# Editing a nanobody against ribosomal protein bS6

The target was the bacterial small ribosomal subunit protein bS6.

Target sequence: MRYYETIFIVHPNLNEEECKEVVRKFGGLLERYKGALVKVEEWGNQRLAYQVKKSDRGHFVLMGFCADPGLVPEFERDLKLDDRVLKFQTVKVSDHADPNEMIQKQNEGKKQEVSEAPAALPSEVPAEQPAEEVKADVRQE

Starting nanobody, numbered sequentially along the chain: QVQLQESGGGLVQPGGSLRLSCAASGTLASILLIGWYRQAPGKERELVASILSDGFAAYAESVEGRFTISRDNVKNTLYLQMNSLKPEDTAMYYCRDMVRNSWGQGTQVTVSS

In silico complex, binder last:
């Protein structure tokens, strides 16, 4: 499989539940087309540089997914036909990807994002190491 | 992992202008969505502007009409032109590959009277 990333912009007049329905629809289409959804991120409403379909705002949604190349044209056709979608764009990120590895990288990326903030991670890591002191009777050196 | 390096920050008076630059170590054109974030003291990071690989830009309401994001795929550089700067624009500004969650190290912008 290959790894793709699609951004699509949802009409801002949708409430939270309606936006979740759009996300569920396109996540479900990826599965129906035998793709594997790796991540979904919602970036919130942002003002657009110019109007798209008479809207000057939009709700940005990112989907990362693994698929065979034949999926992407079908997925984009469905995005184009949905009036709730103002704009979309897809890029191929990798020619060879394993869905399980990509999901693991997503989980590690969340930890790295926390680490990049000058944050509590160093204090949390040392706290986990006292468990090795509790296992002092198992230190077999 | 794409490395991002910001520059162009500094001290400026209210009403002034700055242009921030973000140099990408890889091919900028292959980055689907890239943007500028800022973090003021005591606040969370906020998205300021973003730009798709085809040049389509979006902005936070707080900077609408004052800031312009652009990308130069030949120079592999993302720009943020900041005009009519206000004291509330004072923050550390970060470039982010929003798809791969890669951050630059940041550049400080200080607007003081």
């Amino acid at each position: 499989m290959r790894y793709y990333e699609t951004i699509f912009i949802v009409h801002p007049n949708l409430n939270e539940e309606e936006c979740k329905e759009v996300v569920r629809k396109f996540g479900g289409l990826l599965e129906r087309y035998k793709g594997a959804l790796v991540k979904v991120e919602e970036w919130g409403n942002q003002r657009l540089a110019y109007q798209v379909k008479k809207s000057d705002r939009g709700h940005f949604v990112l989907m990362g997914f693994c698929a065979d190349p034949g999926l992407v044209p079908e997925f984009e056709r469905d995005l184009k036909l949905d009036d709730r979608v103002l704009k979309f764009q897809t890029v191929k990120v990798s020619d060879h990807a394993d869905p399980n590895e990509m999901i693991q990288k997503q989980n590690e990326g969340k930890k790295q994002e926390v680490s990049e903030a000058p944050a509590a991670l160093p204090s949390e890591v040392p706290a986990e190491q006292p468990a090795e002191e509790v296992k002092a009777d198992v230190r077999q050196e | 992992q794409v490395q991002l390096q910001e520059s162009g920050g500094g001290l400026v008076q209210p009403g002034g202008s700055l242009r921030l630059s973000c140099a990408a170590s890889g091919t900028l054109a292959s980055i689907l969505l890239i943007g500028w974030y800022r973090q003021a003291p005591g606040k969370e990071r906020e998205l300021v502007a973003s730009i798709l690989s085809d040049g389509f830009a979006a902005y936070a309401e707080s900077v609408e009409g004052r800031f312009t994001i652009s990308r130069d795929n030949v120079k592999n550089t993302l720009y943020l032109q900041m005009n009519s700067l206000k004291p509330e624009d004072t923050a550390m500004y970060y470039c982010r590959d929003m798809v791969r969650n890669s951050w630059g190290q940041g550049t400080q912008v200080t607007v003081s009277s």

Every structure and binding outcome here came from computation rather than experiment.

## Trial 1: L32E

L32E put an acid in the binder's CDR1. The starting design, the first incumbent, had no reliable pose, so L32 had no assignable partners. The binder bearing L32E underperformed the incumbent in predicted binding. It also lacked a reliable pose, leaving the loss unexplained.

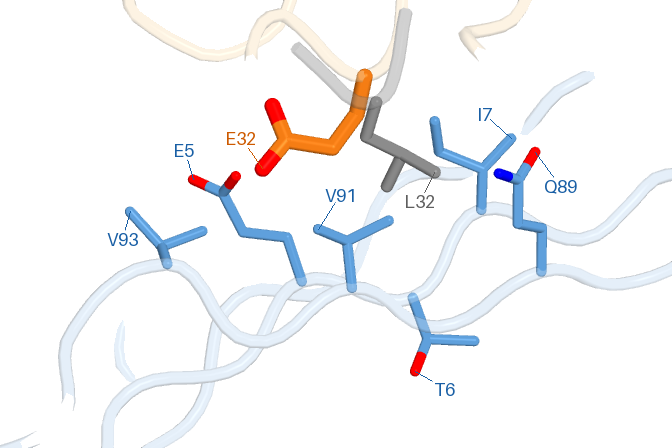
L32E, with the old side chain gray, the new one orange, and target residues including E5, I7 and V91 blue. Dashes in these pictures mark polar contacts in a single prediction; the text counts only contacts that most of the models share.

## Trial 2: L32Y

L32Y replaced the same leucine with an aromatic residue. The variant's predicted affinity stayed about level with the incumbent's. Its placement remained uncertain, and the edit was not kept.

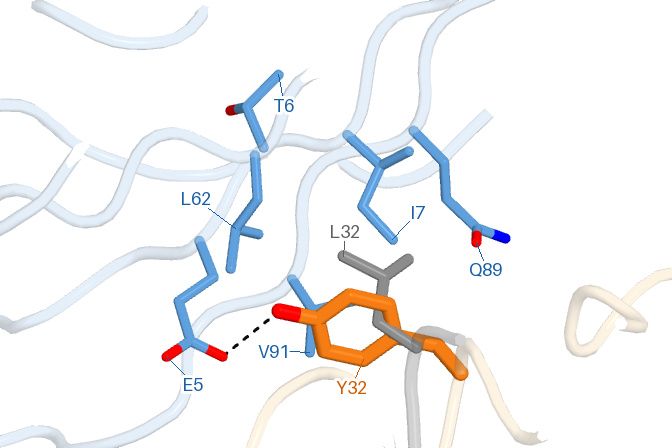
L32Y beside target E5, I7, L62 and V91.

## Trial 3: L52P and D54S

In CDR2, where contacts were equally unknown, L52P constrained the backbone and D54S removed a charge. The predicted binding advantage went to the incumbent. No dependable pose emerged, and neither edit could be blamed individually.

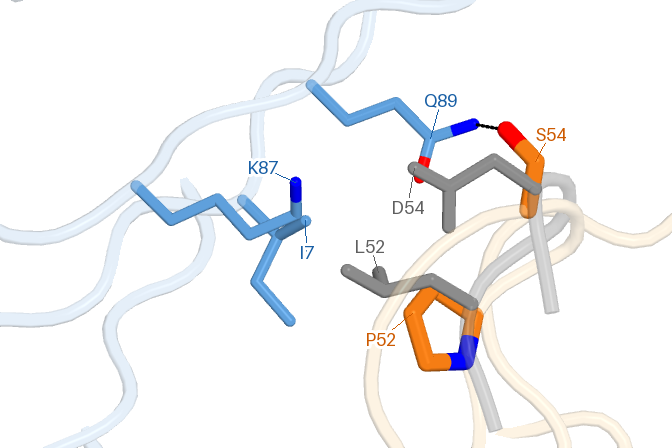
L52P and D54S with target I7, K87 and Q89.

## Trial 4: L52Y

L52Y exchanged that CDR2 leucine, still without known partners, for a larger ring. For this binder, the edit was predicted to hinder binding. There were no trustworthy contacts to show why.

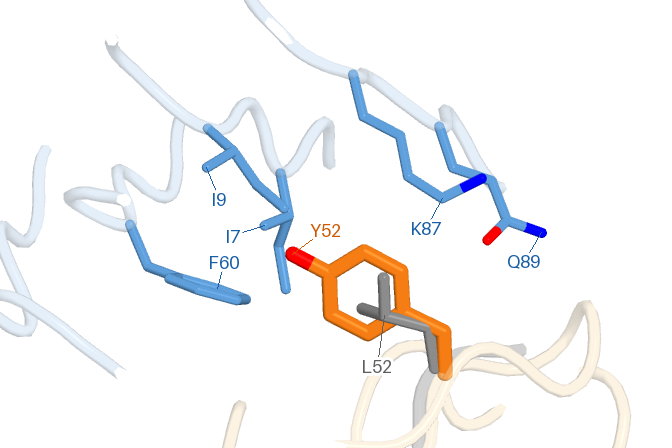
L52Y near target I7, F60 and K87, with the old binder laid onto the new pose.

## Trial 5: L33M and S53I

L33M placed a flexible side chain in CDR1, and S53I made a small polar CDR2 residue hydrophobic. Neither old residue had defined contacts. Carrying both edits, the binder was greatly improved in predicted binding and became the incumbent.

A well-defined pose appeared. Binder M33 lay against target I7, W43 and F60, while binder I53 met target Q89 and V91. Both plausibly buried nonpolar surface on the target's strands, although this trial could not divide the credit.

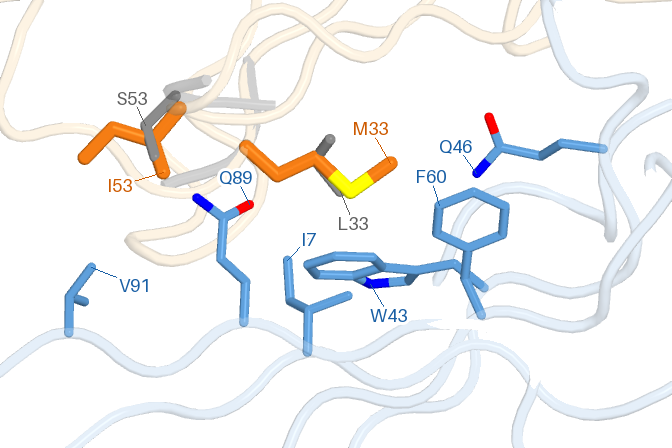
L33M and S53I with target I7, W43, F60, Q89 and V91, the old binder overlaid on the new pose.

## Trial 6: L32F and F56R

L32F enlarged a leucine that touched target E5, I7 and V91. F56R replaced a CDR2 ring nestled among target I9, L48, Y50, V52 and K87. The binder bearing this pair fell far short of the incumbent in modelled binding.

It could no longer be placed reliably. Arginine probably suited the largely hydrophobic patch and its lysine poorly, but crowding by binder F32 may also have contributed.

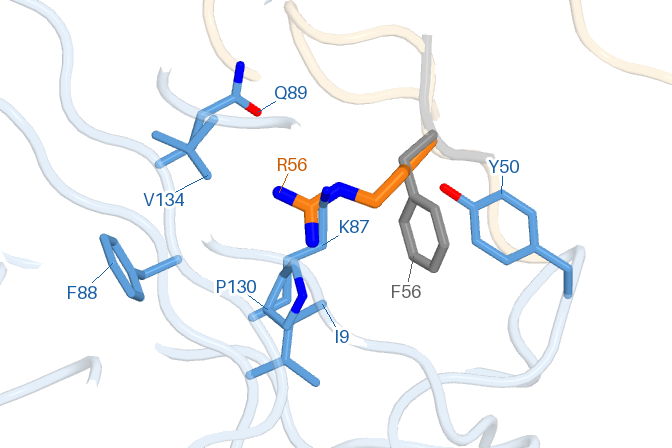
F56R near target I9, Y50 and K87, with the variant laid onto the earlier design's pose.

## Trial 7: A58Y

A58Y enlarged a CDR2 alanine that rested against target Q46 and L48. The variant's expected affinity sank far below the incumbent's. Tyrosine retained those neighbors and reached target F60, but the pose moved. The ring may have pushed the binder out of a better fit, so an added contact was no guarantee of a gain.

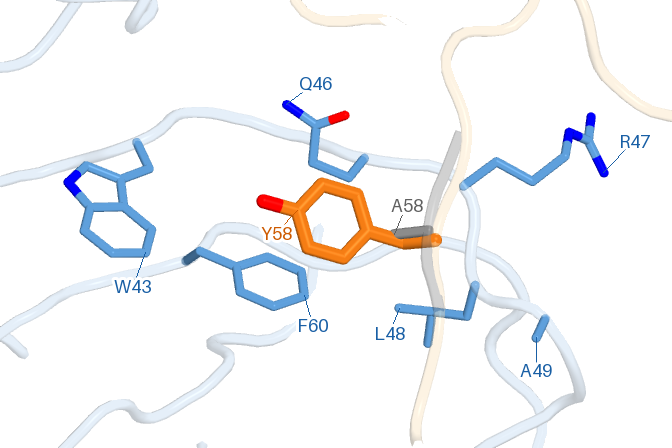
A58Y among target Q46, L48 and F60.

## Trial 8: F56Y and Y59W

F56Y added a hydroxyl to the ring touching target I9, L48, Y50, V52 and K87. Y59W enlarged a CDR2 residue whose backbone hydrogen-bonded to that of target R47. The binding prediction heavily favored the incumbent.

Binder Y56 formed a hydrogen bond to the backbone of target Y50 but lost target I9. Binder W59 kept its backbone bond and touched target A49. The pose shifted, and binder N101 lost its hydrogen bond to target E113. Either edit could have caused a rearrangement that outweighed the local gains.

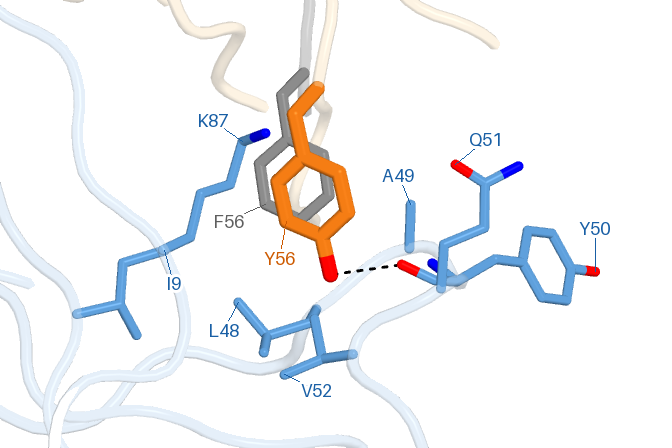
F56Y with target I9, L48, Y50, V52 and K87.

## Trial 9: I53N and N101D

I53N put a polar residue where isoleucine met target Q89 and V91. N101D, in CDR3, replaced the amide bonded to target E113 with an acid. Together, the edits were predicted to hinder binding.

In an altered pose, binder N53 hydrogen-bonded to target Q89 but left V91, and binder D101 found no lasting partner. Lost hydrophobic contact and repulsion from target E113 were both plausible causes.

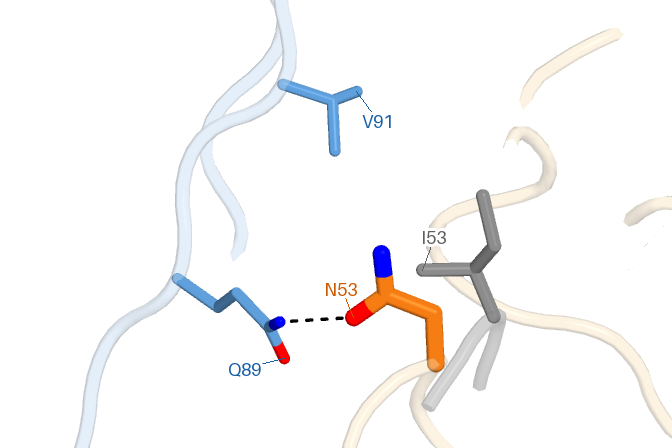
I53N beside target Q89 and V91.

## Trial 10: I53L

I53L changed only the branching of the side chain against target Q89 and V91. Carrying it, the binder was impaired in computed binding relative to the incumbent. The pose moved, and leucine merely grazed those residues. This site apparently needed isoleucine's shape as well as its hydrophobicity.

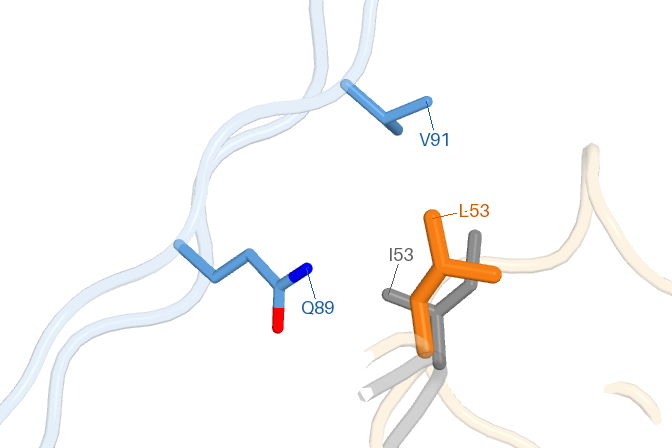
I53L beside target Q89 and V91.

## Trial 11: A58D

A58D introduced a charge where alanine touched target Q46 and L48. The binder bearing it was predicted to underperform the incumbent by a wide margin. No credible pose remained, perhaps because a carboxylate was costly to strip of water and fit into a tight space.

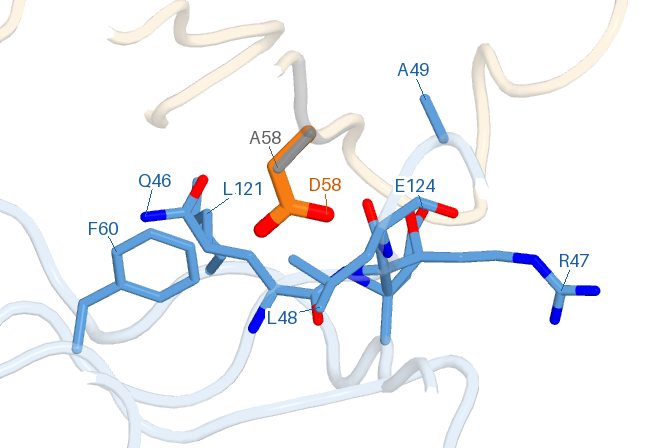
A58D near target Q46, L48 and F60, with the variant superimposed on the earlier design's pose.

## Trial 12: A58Q

A58Q put a longer, neutral side chain at the same contact with target Q46 and L48. The variant's modelled affinity dropped far below the incumbent's. Glutamine touched target Q46 and F60 but not L48, and in the shifted pose binder I53 lost target V91. Size, even without charge, seemed enough to unseat the loop.

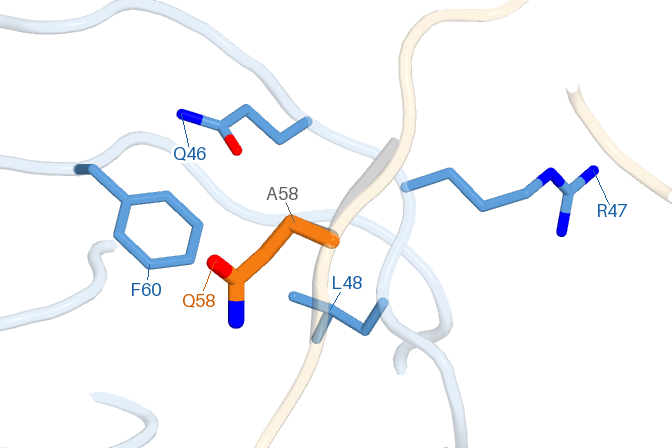
A58Q with target Q46, L48 and F60, the old binder laid onto the new pose.

## Trial 13: L52W

L52W substituted a broad indole for the leucine contacting target I7 and K87. In predicted binding, the incumbent held a large advantage. The variant's placement became uncertain. Together with the earlier tyrosine result, this suggested little room for aromatic bulk here.

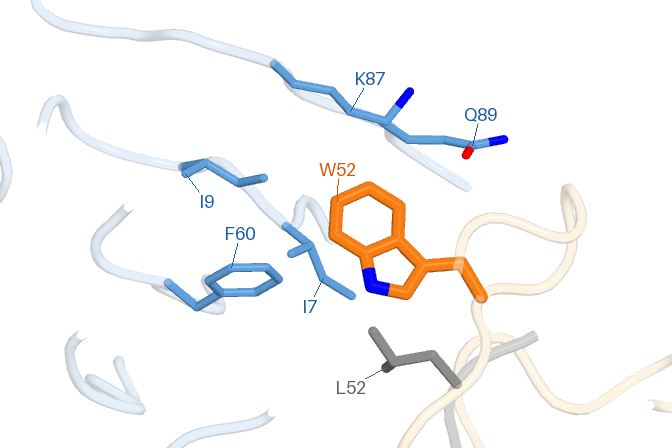
L52W among target I7, I9, F60, K87 and Q89.

## Trial 14: A58N

A58N brought a short amide to alanine's place against target Q46 and L48. For this binder, the edit was computed to hinder binding severely. No dependable pose survived. Aromatic, acidic and neutral polar replacements had all fared badly, pointing to limited space as the shared problem.

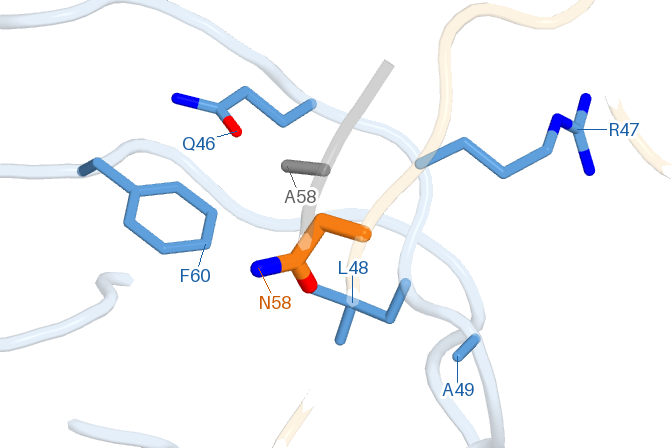
A58N with target Q46, R47, L48 and F60.

## Trial 15: R100H and N101L

R100H replaced a CDR3 arginine that formed a salt bridge with target E5 while lying near the like charge of target K39. N101L removed the amide bonded to target E113. With these edits, the binder was greatly impaired in predicted binding.

The pose became unreliable. Losing the polar pairings probably cost more than any relief of repulsion, though the edits were not tested separately.

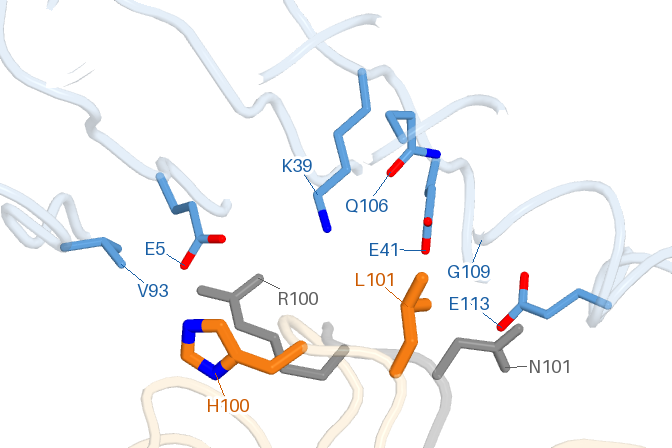
R100H and N101L with target E5, K39 and E113.

## Trial 16: L52I

L52I moved the branch point of the side chain touching target I7 and K87 closer to the backbone. The binder bearing L52I outperformed the incumbent in predicted binding and replaced it, retaining M33 and I53.

The pose adjusted, and isoleucine touched only target K87. The contacts did not explain the gain, although a compact, beta-branched residue may have seated CDR2 better.

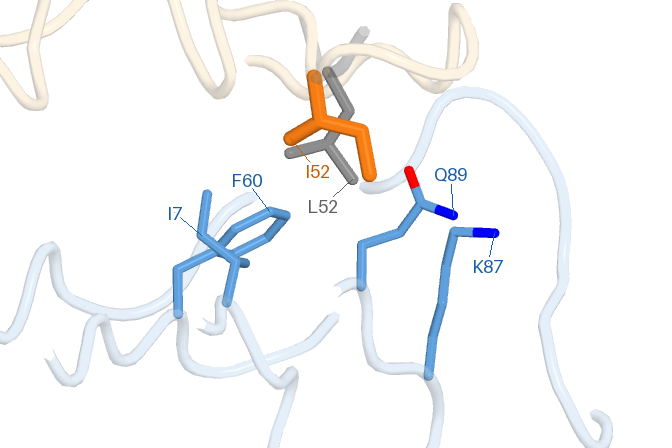
L52I near target I7, F60, K87 and Q89, with the old binder overlaid on the new pose.

## Trial 17: V99P

V99P changed a CDR3 valine that lay against target L62 and hydrogen-bonded through its backbone to target K39. The variant's predicted affinity rose above the incumbent's, and the edit was kept.

Proline preserved those interactions and also reached target W43. As the pose shifted, binder D54 gained a hydrogen bond to target Q89. The ring may have steadied the loop while extending its hydrophobic contact.

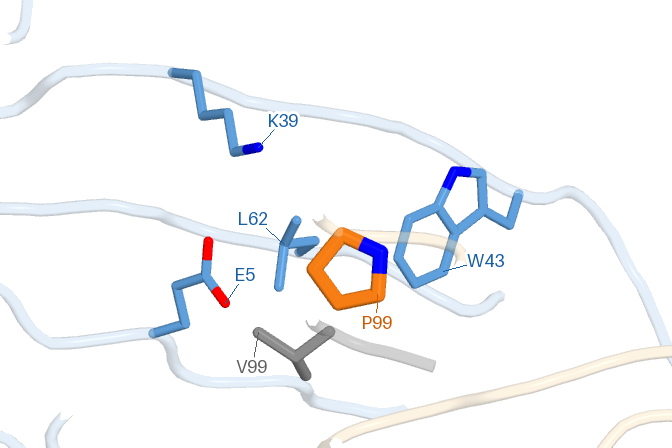
V99P with target E5, K39, W43 and L62.

## What the predictions favored

The best design combined L33M, L52I, S53I and V99P. It had a confidently modelled interface and far better predicted binding than the start.

Final sequence: QVQLQESGGGLVQPGGSLRLSCAASGTLASILMIGWYRQAPGKERELVASIIIDGFAAYAESVEGRFTISRDNVKNTLYLQMNSLKPEDTAMYYCRDMPRNSWGQGTQVTVSS

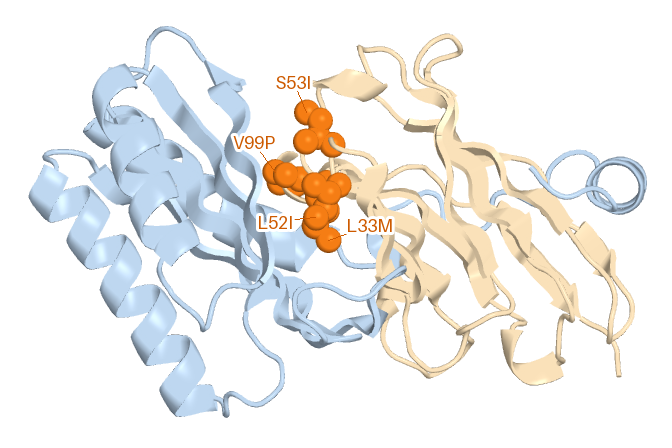
The whole final complex, with the target pale blue, the binder pale orange and side chains that differ from the start as orange spheres.

The predictions favored closely fitted hydrophobic side chains over the target's strands. Binder L32 and M33 covered target I7, with M33 extending to W43 and F60, and binder P99 met target W43 and L62. Isoleucine was preferred to leucine at binder position 52, which finally touched target I7, F60 and Q89, and at position 53, against target V91. Binder F56 occupied the patch around target I9 and Y50, while position 58 did best as a small alanine.

Polar contacts completed the modelled interface. The backbones of binder A57 and Y59 paired with target A49 and R47. Binder D54, E61, E64 and R100 formed salt bridges with target K87, R57, R47 and E5, respectively, and binder N101 hydrogen-bonded to target E113. No trial isolated the worth of these pairings.

The predictions argued against enlarging binder position 58 or putting an aromatic ring at 52. Less certainly, because the edits came in pairs, they discouraged replacing binder F56, R100 or N101. Overall, they favored modest changes in nonpolar shape that left the polar partners in place.